Biochemist: The target is a bacterial NIPSNAP domain-containing protein: MSLVVKLEDDLGERGEWVMLHAIVPGNGDSAFPLLSGIDPFGKTVFNHLQMAVFLSEWDRVKDRARDESQMEAWQKVKAMAEHCRGDRDLYLRFVGN

The starting minibinder is: LRELFNRLKALAEDDPKYRRLFAGPLAEIERAIEEGGYSEEAERRYETDARVMIEFIEKRRAQ

Co-folded model of the target and the binder:
């Protein structure tokens, strides 16, 4: 399962993105109430107000990274979420396929 | 803003996991409402933030 993660504003500016492979918790995983709500086949958007919880859950996702590519993707998403937390004009979007 | 806040609060309180998940964001929006004096632009941004969170809950409940 793969997801594209984008850091965007209302106008589509910023353009940062990363591809994730098999790292996001599955639907209904009670240990990850926010992340398990990501639609693997659609779009899910988080705002800056949600980043405290997002980052708390994301730190626990680190153990799912199985190789250097996944670890790099994990780190990029963490940086994007920290950026989103500090800027109310930014949104973190997950796009599934 | 007040209408969207009330809707988000009601949706989040209907499920214990969402109550905790959205407690922080709800507190931030409530504080903004209580302080008042925000610009029209700030109001639109708070409304967008609330809509993002409402959509998250509603999509999950519809599934």

All structures and effects on binding here are computed rather than measured.

Is the binder mutation D49->F predicted to help or harm binding?

Structural biologist: It is predicted to harm it, so the starting design remains our reference. D49, in binder helix 3, hydrogen-bonds to target N47 and H48, rests against L49 and forms a salt bridge with R88. Phenylalanine lacks that polar chemistry, which may explain the loss, though the variant has no reliable pose to inspect.

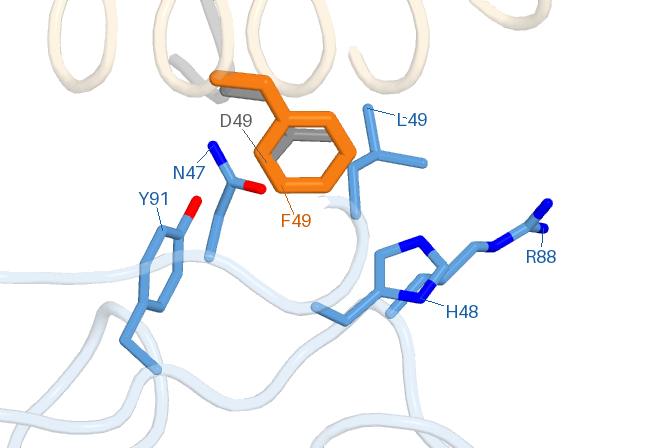
D49->F near target N47, H48, L49, R88 and Y91, with the old side chain gray, the new one orange and target residues blue. Each close-up shows one of several predicted models, with close polar atoms joined by dashes; the text goes by what most predictions agree on, which may be fewer bonds.

Biochemist: After P25->F/V52->S, is the binder expected to attach better?

Structural biologist: No, far less well in the prediction. In the reference, P25 in helix 2 lies against target L49, while V52 in helix 3 covers target V45, F46 and Y91. The variant cannot be placed with confidence. Added bulk at 25 or lost hydrophobic packing at 52 could be responsible.

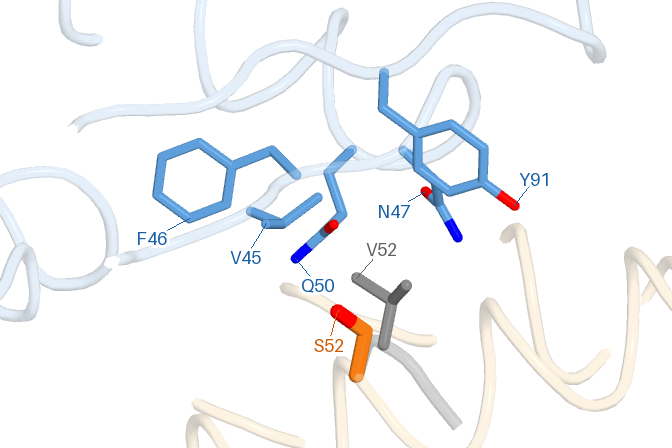
V52->S beside target V45, F46 and Y91.

Biochemist: Is I29->Q a predicted gain or loss?

Structural biologist: Seemingly a wash. I29 in helix 2 packs against target L49, which glutamine only grazes. Binder D49 also loses its contact with that leucine, while binder K17 picks up target P33. Close packing at 29 appears dispensable, but the reference stays.

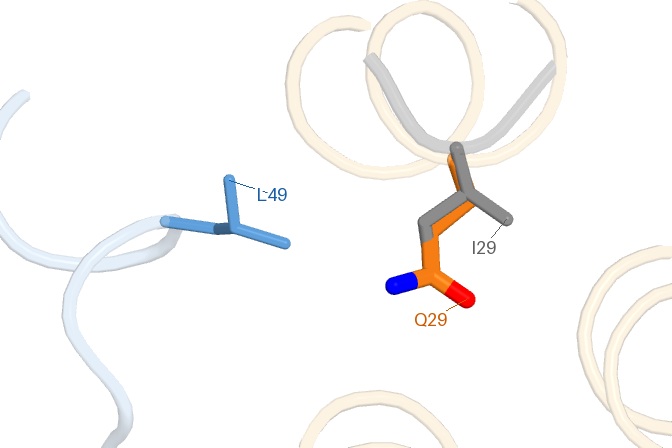
I29->Q beside target L49.

Biochemist: Would D14->G/V52->P likely compromise the binder's hold?

Structural biologist: Unlikely; the modelled hold is about the same, and neither mutation is kept. Position 14, in helix 1, has no steady target contact either way. Proline at 52 only brushes target V45, N47, Q50 and Y91, and binder T48 and D49 lose contacts too. The contacts don't explain why this costs so little.

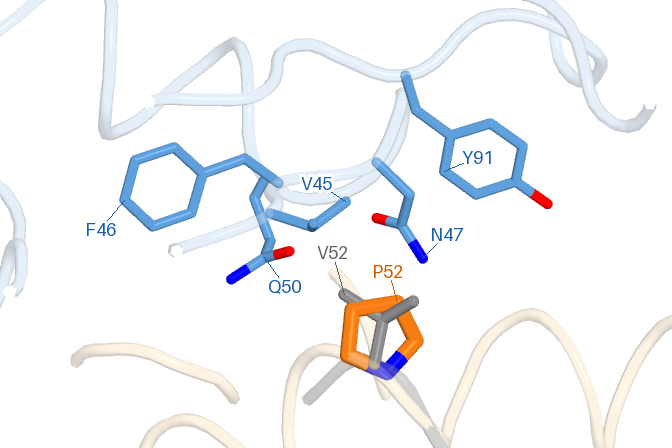
V52->P among target V45, F46, N47, Q50 and Y91.

Biochemist: Would V52->Y/R60->Q hurt how the binder sticks?

Structural biologist: No real effect is predicted, so the reference stands. Tyrosine at 52 keeps target V45 and Y91 but loses F46. Near the end of binder helix 3, R60 hydrogen-bonds to target N27 and the S36 backbone, whereas glutamine bonds to the G37 backbone. One polar contact may be standing in for the others.

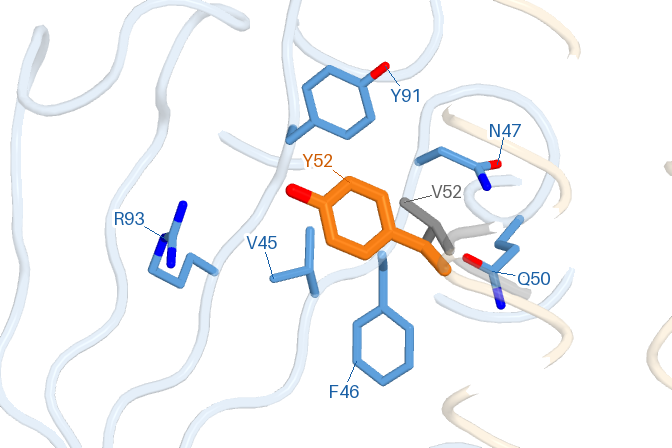
V52->Y with target V45, F46, Y91 and R93.

Biochemist: Is P25->H/F56->Y likely to hurt the interaction?

Structural biologist: Yes, it is predicted to hurt badly, leaving no trustworthy pose. Binder P25 normally meets target L49, and F56 in helix 3 nestles against target L34, G37, T44 and F46. Both mutations put polar groups at packing sites, but this pair cannot tell us which is responsible.

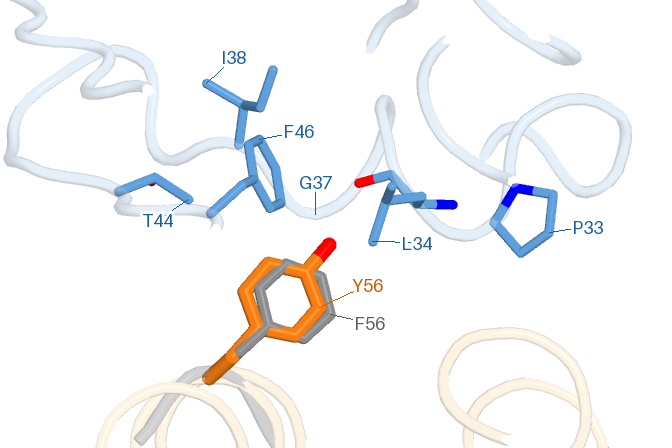
F56->Y overlaid on the reference pose, with target P33, L34, G37, T44 and F46.

Biochemist: Should P25->Y/V52->A help or harm binding?

Structural biologist: Harm it greatly, by the prediction, and no dependable pose emerges. Tyrosine may be awkward where proline meets target L49, and alanine offers less surface than valine to target V45, F46 and Y91. Again the two effects are entangled.

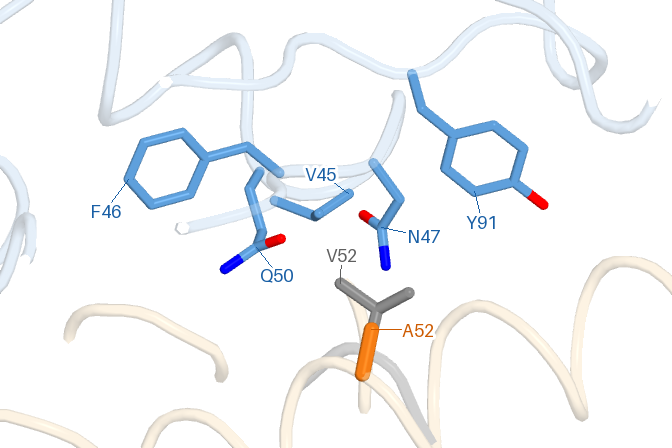
V52->A overlaid on the reference pose, with target V45, F46 and Y91.

Biochemist: With L21->M/T48->M, should the binder attach better than before?

Structural biologist: No, it is expected to attach about as before, so neither is carried forward. Methionine at 21 in helix 2 covers target P33 and L34 just as leucine does, a conservative hydrophobic swap. At 48 in helix 3, it only skims target Y91, which threonine packs against. Binder K17 gains target P33, while binder V52 loses target F46.

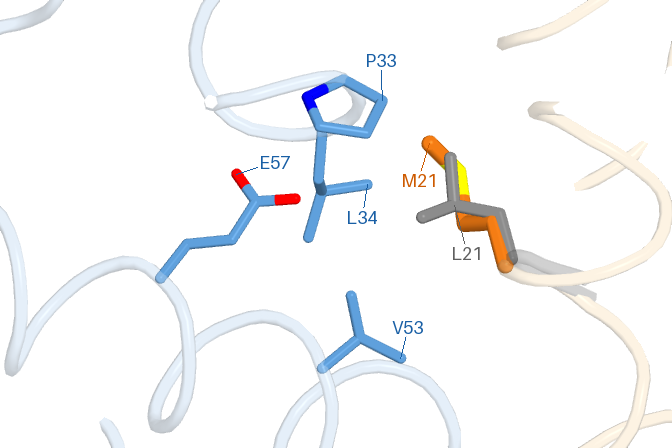
L21->M near target P33, L34, V53 and E57.

Biochemist: Is P25->T alone a gain or a loss in the predictions?

Structural biologist: A large predicted loss, with no convincing pose. Replacing the proline that meets target L49 is enough by itself, so it could account for the earlier pairs involving P25. Threonine is small, which argues against bulk as the whole explanation. Proline's ring may both fit the leucine and set the shape of helix 2.

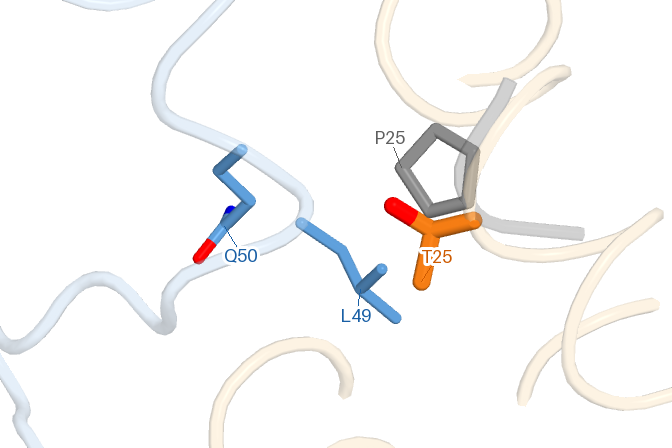
P25->T beside target L49 and Q50.

Biochemist: Would R45->I likely compromise the hold?

Structural biologist: Unlikely; the hold is predicted to tighten, and this variant becomes the reference. R45 in helix 3 makes a salt bridge with target D89 but sits near the positive charge of target R88. Isoleucine packs against R88 instead. Relieving that repulsion and adding packing plausibly outweigh the lost bridge, even though binder E41 now lies near the like-charged target D89.

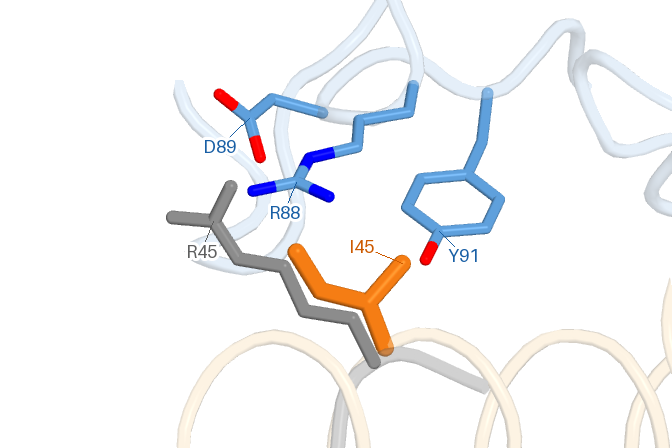
R45->I with target R88, D89 and Y91.

Biochemist: Would L21->I/V52->H hurt how it sticks?

Structural biologist: No, it is predicted to help, and both join the reference. Isoleucine at 21 keeps target P33 and L34 and also reaches V53, while binder K17 gains target P33. Histidine at 52 trades target V45 and F46 for Y91. The broader hydrophobic contact at 21 is a possible reason, but neither mutation can be credited alone.

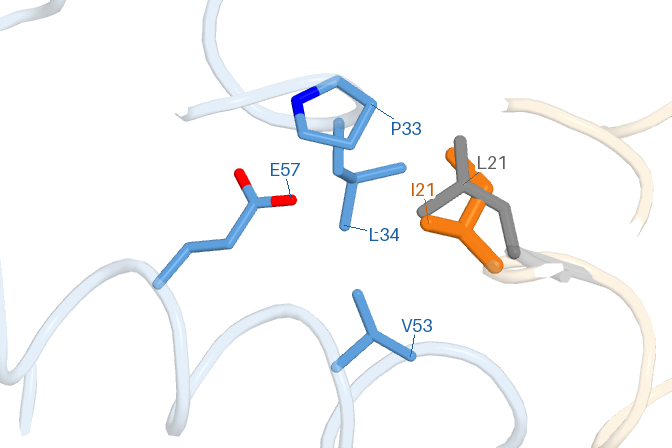
L21->I near target P33, L34, V53 and E57.

Biochemist: Is M53->Q likely to hurt the interaction?

Structural biologist: Yes, the computed interaction suffers heavily. M53 in helix 3 packs against target Q50. Glutamine hydrogen-bonds to it instead, but the binder shifts, separating its I21 from target V53 and its I29 from target L49. The new bond apparently cannot replace the way methionine seats the binder.

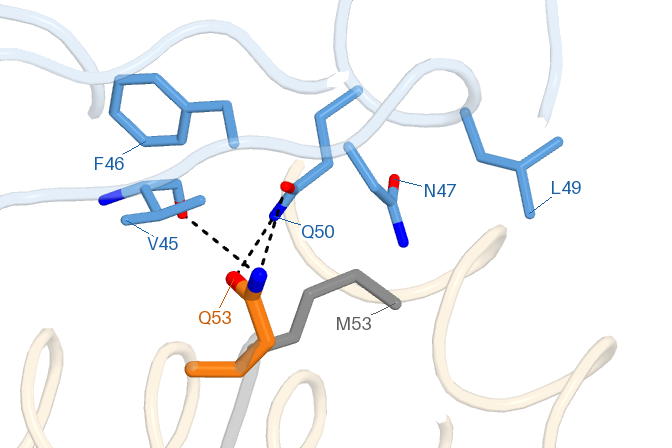
M53->Q among target V45, F46, N47, L49 and Q50.

Biochemist: Is P16->D/I45->R expected to help or harm?

Structural biologist: It is expected to harm binding. Position 16 in helix 2 makes no lasting target contact with either residue. Arginine at 45 restores both the salt bridge to target D89 and the like-charge approach to R88. That fits the earlier preference for isoleucine, although an effect from 16 cannot be excluded.

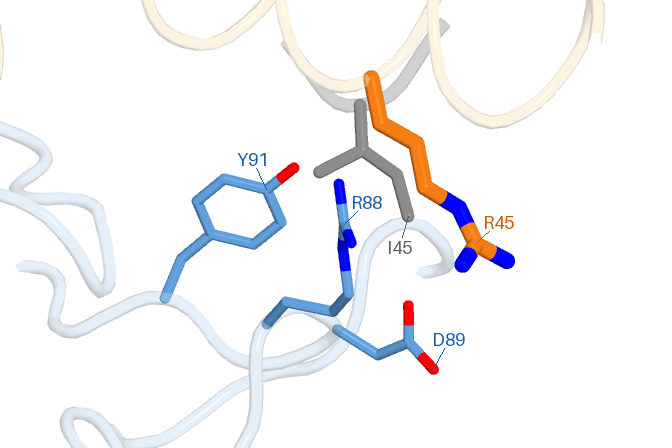
I45->R with target R88, D89 and Y91.

Biochemist: After H52->I/F56->Y, should the binder attach better?

Structural biologist: Yes, far better in the prediction, making this the new reference. Isoleucine at 52 keeps target Y91 and adds V45. Tyrosine at 56 retains the ring's packing against target L34, G37, T44 and F46, and adds hydrogen bonds to the backbone of P33 and L34. Binder T48 also regains target Y91, and binder D49 switches a hydrogen bond from target Y91 to H48. Either mutation or both may contribute, and the earlier loss with Y56 probably reflects its partner, P25->H.

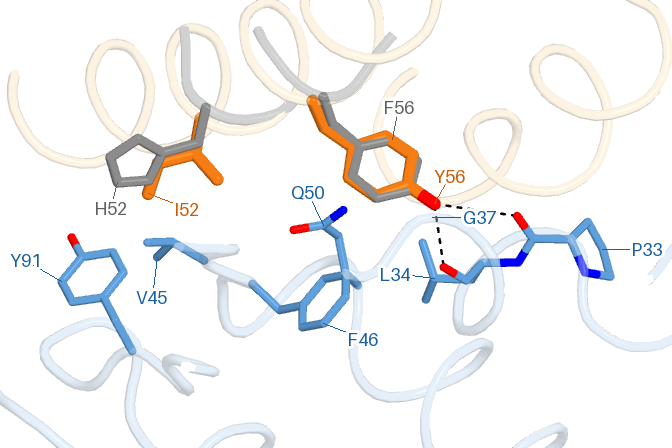
H52->I/F56->Y with target P33, L34, G37, V45, F46 and Y91.

Biochemist: Is I21->L/R44->N a predicted gain or loss?

Structural biologist: A large loss, as modelled. The binder adopts a different pose, with position 21 leaving target P33, L34 and V53 for E13 and W17. Position 44 in helix 3 has no steady target contact before or after. Since the starting design accommodates L21 at the original site, the contacts alone don't explain the move.

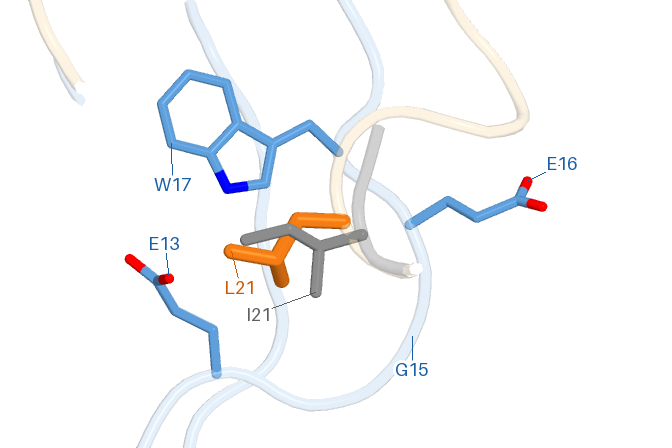
I21->L near target E13, G15, E16 and W17, with the reference binder overlaid on the variant's pose.

Biochemist: Would I45->N likely compromise the hold?

Structural biologist: Yes, it is predicted to loosen. Isoleucine packs against target R88, whereas asparagine makes only glancing contact with R88 and D89. Both are uncharged, so the packing itself seems to matter at 45.

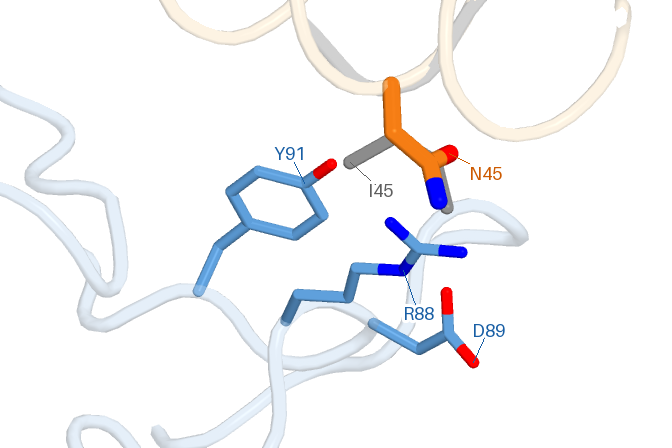
I45->N with target R88, D89 and Y91.

Biochemist: Would P25->F/D49->Q hurt how the binder sticks?

Structural biologist: Yes, it is predicted to hurt severely, and the variant has no credible placement. It replaces the proline against target L49 and the aspartate bonded to target N47 and H48. Single mutations at each position also weaken predicted binding, so both could contribute.

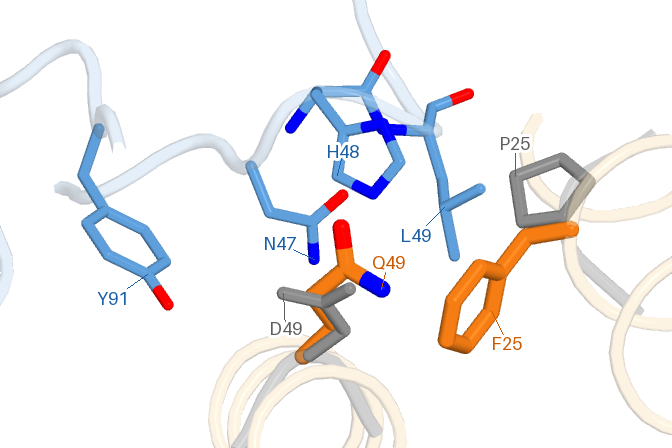
P25->F/D49->Q overlaid on the reference pose, with target N47, H48, L49 and Y91.

Biochemist: Which design comes out best overall?

Structural biologist: The one carrying L21->I/R45->I/V52->I/F56->Y relative to the start. It is predicted to bind far better, with a confidently modelled interface. Its sequence is: LRELFNRLKALAEDDPKYRRIFAGPLAEIERAIEEGGYSEEAERIYETDARIMIEYIEKRRAQ

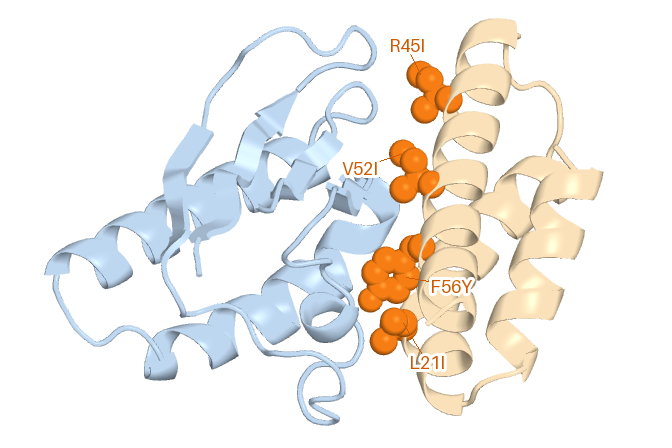
The final complex, with the target pale blue, the binder pale orange and side chains that differ from the start as orange spheres.

Biochemist: What does this target want from a binder?

Structural biologist: The predictions favor two helices providing hydrophobic packing and a few well-placed polar groups. On helix 2, that means isoleucine at 21 against target P33, L34 and V53, and proline at 25 against target L49.

On helix 3, they favor isoleucine at 45 against target R88, aspartate at 49 for target N47 and H48, and methionine at 53 against target Q50. Position 52 seems fairly tolerant, but the best pairing is isoleucine there, over target V45 and Y91, with tyrosine at 56, which both packs and bonds to the target backbone. Binder K59 adds a salt bridge to target D39, though no variant tests it.

The predictions argue against replacing binder P25, putting phenylalanine at 49, or using arginine or asparagine at 45. They also caution against giving up packing for a hydrogen bond, as glutamine does at 53.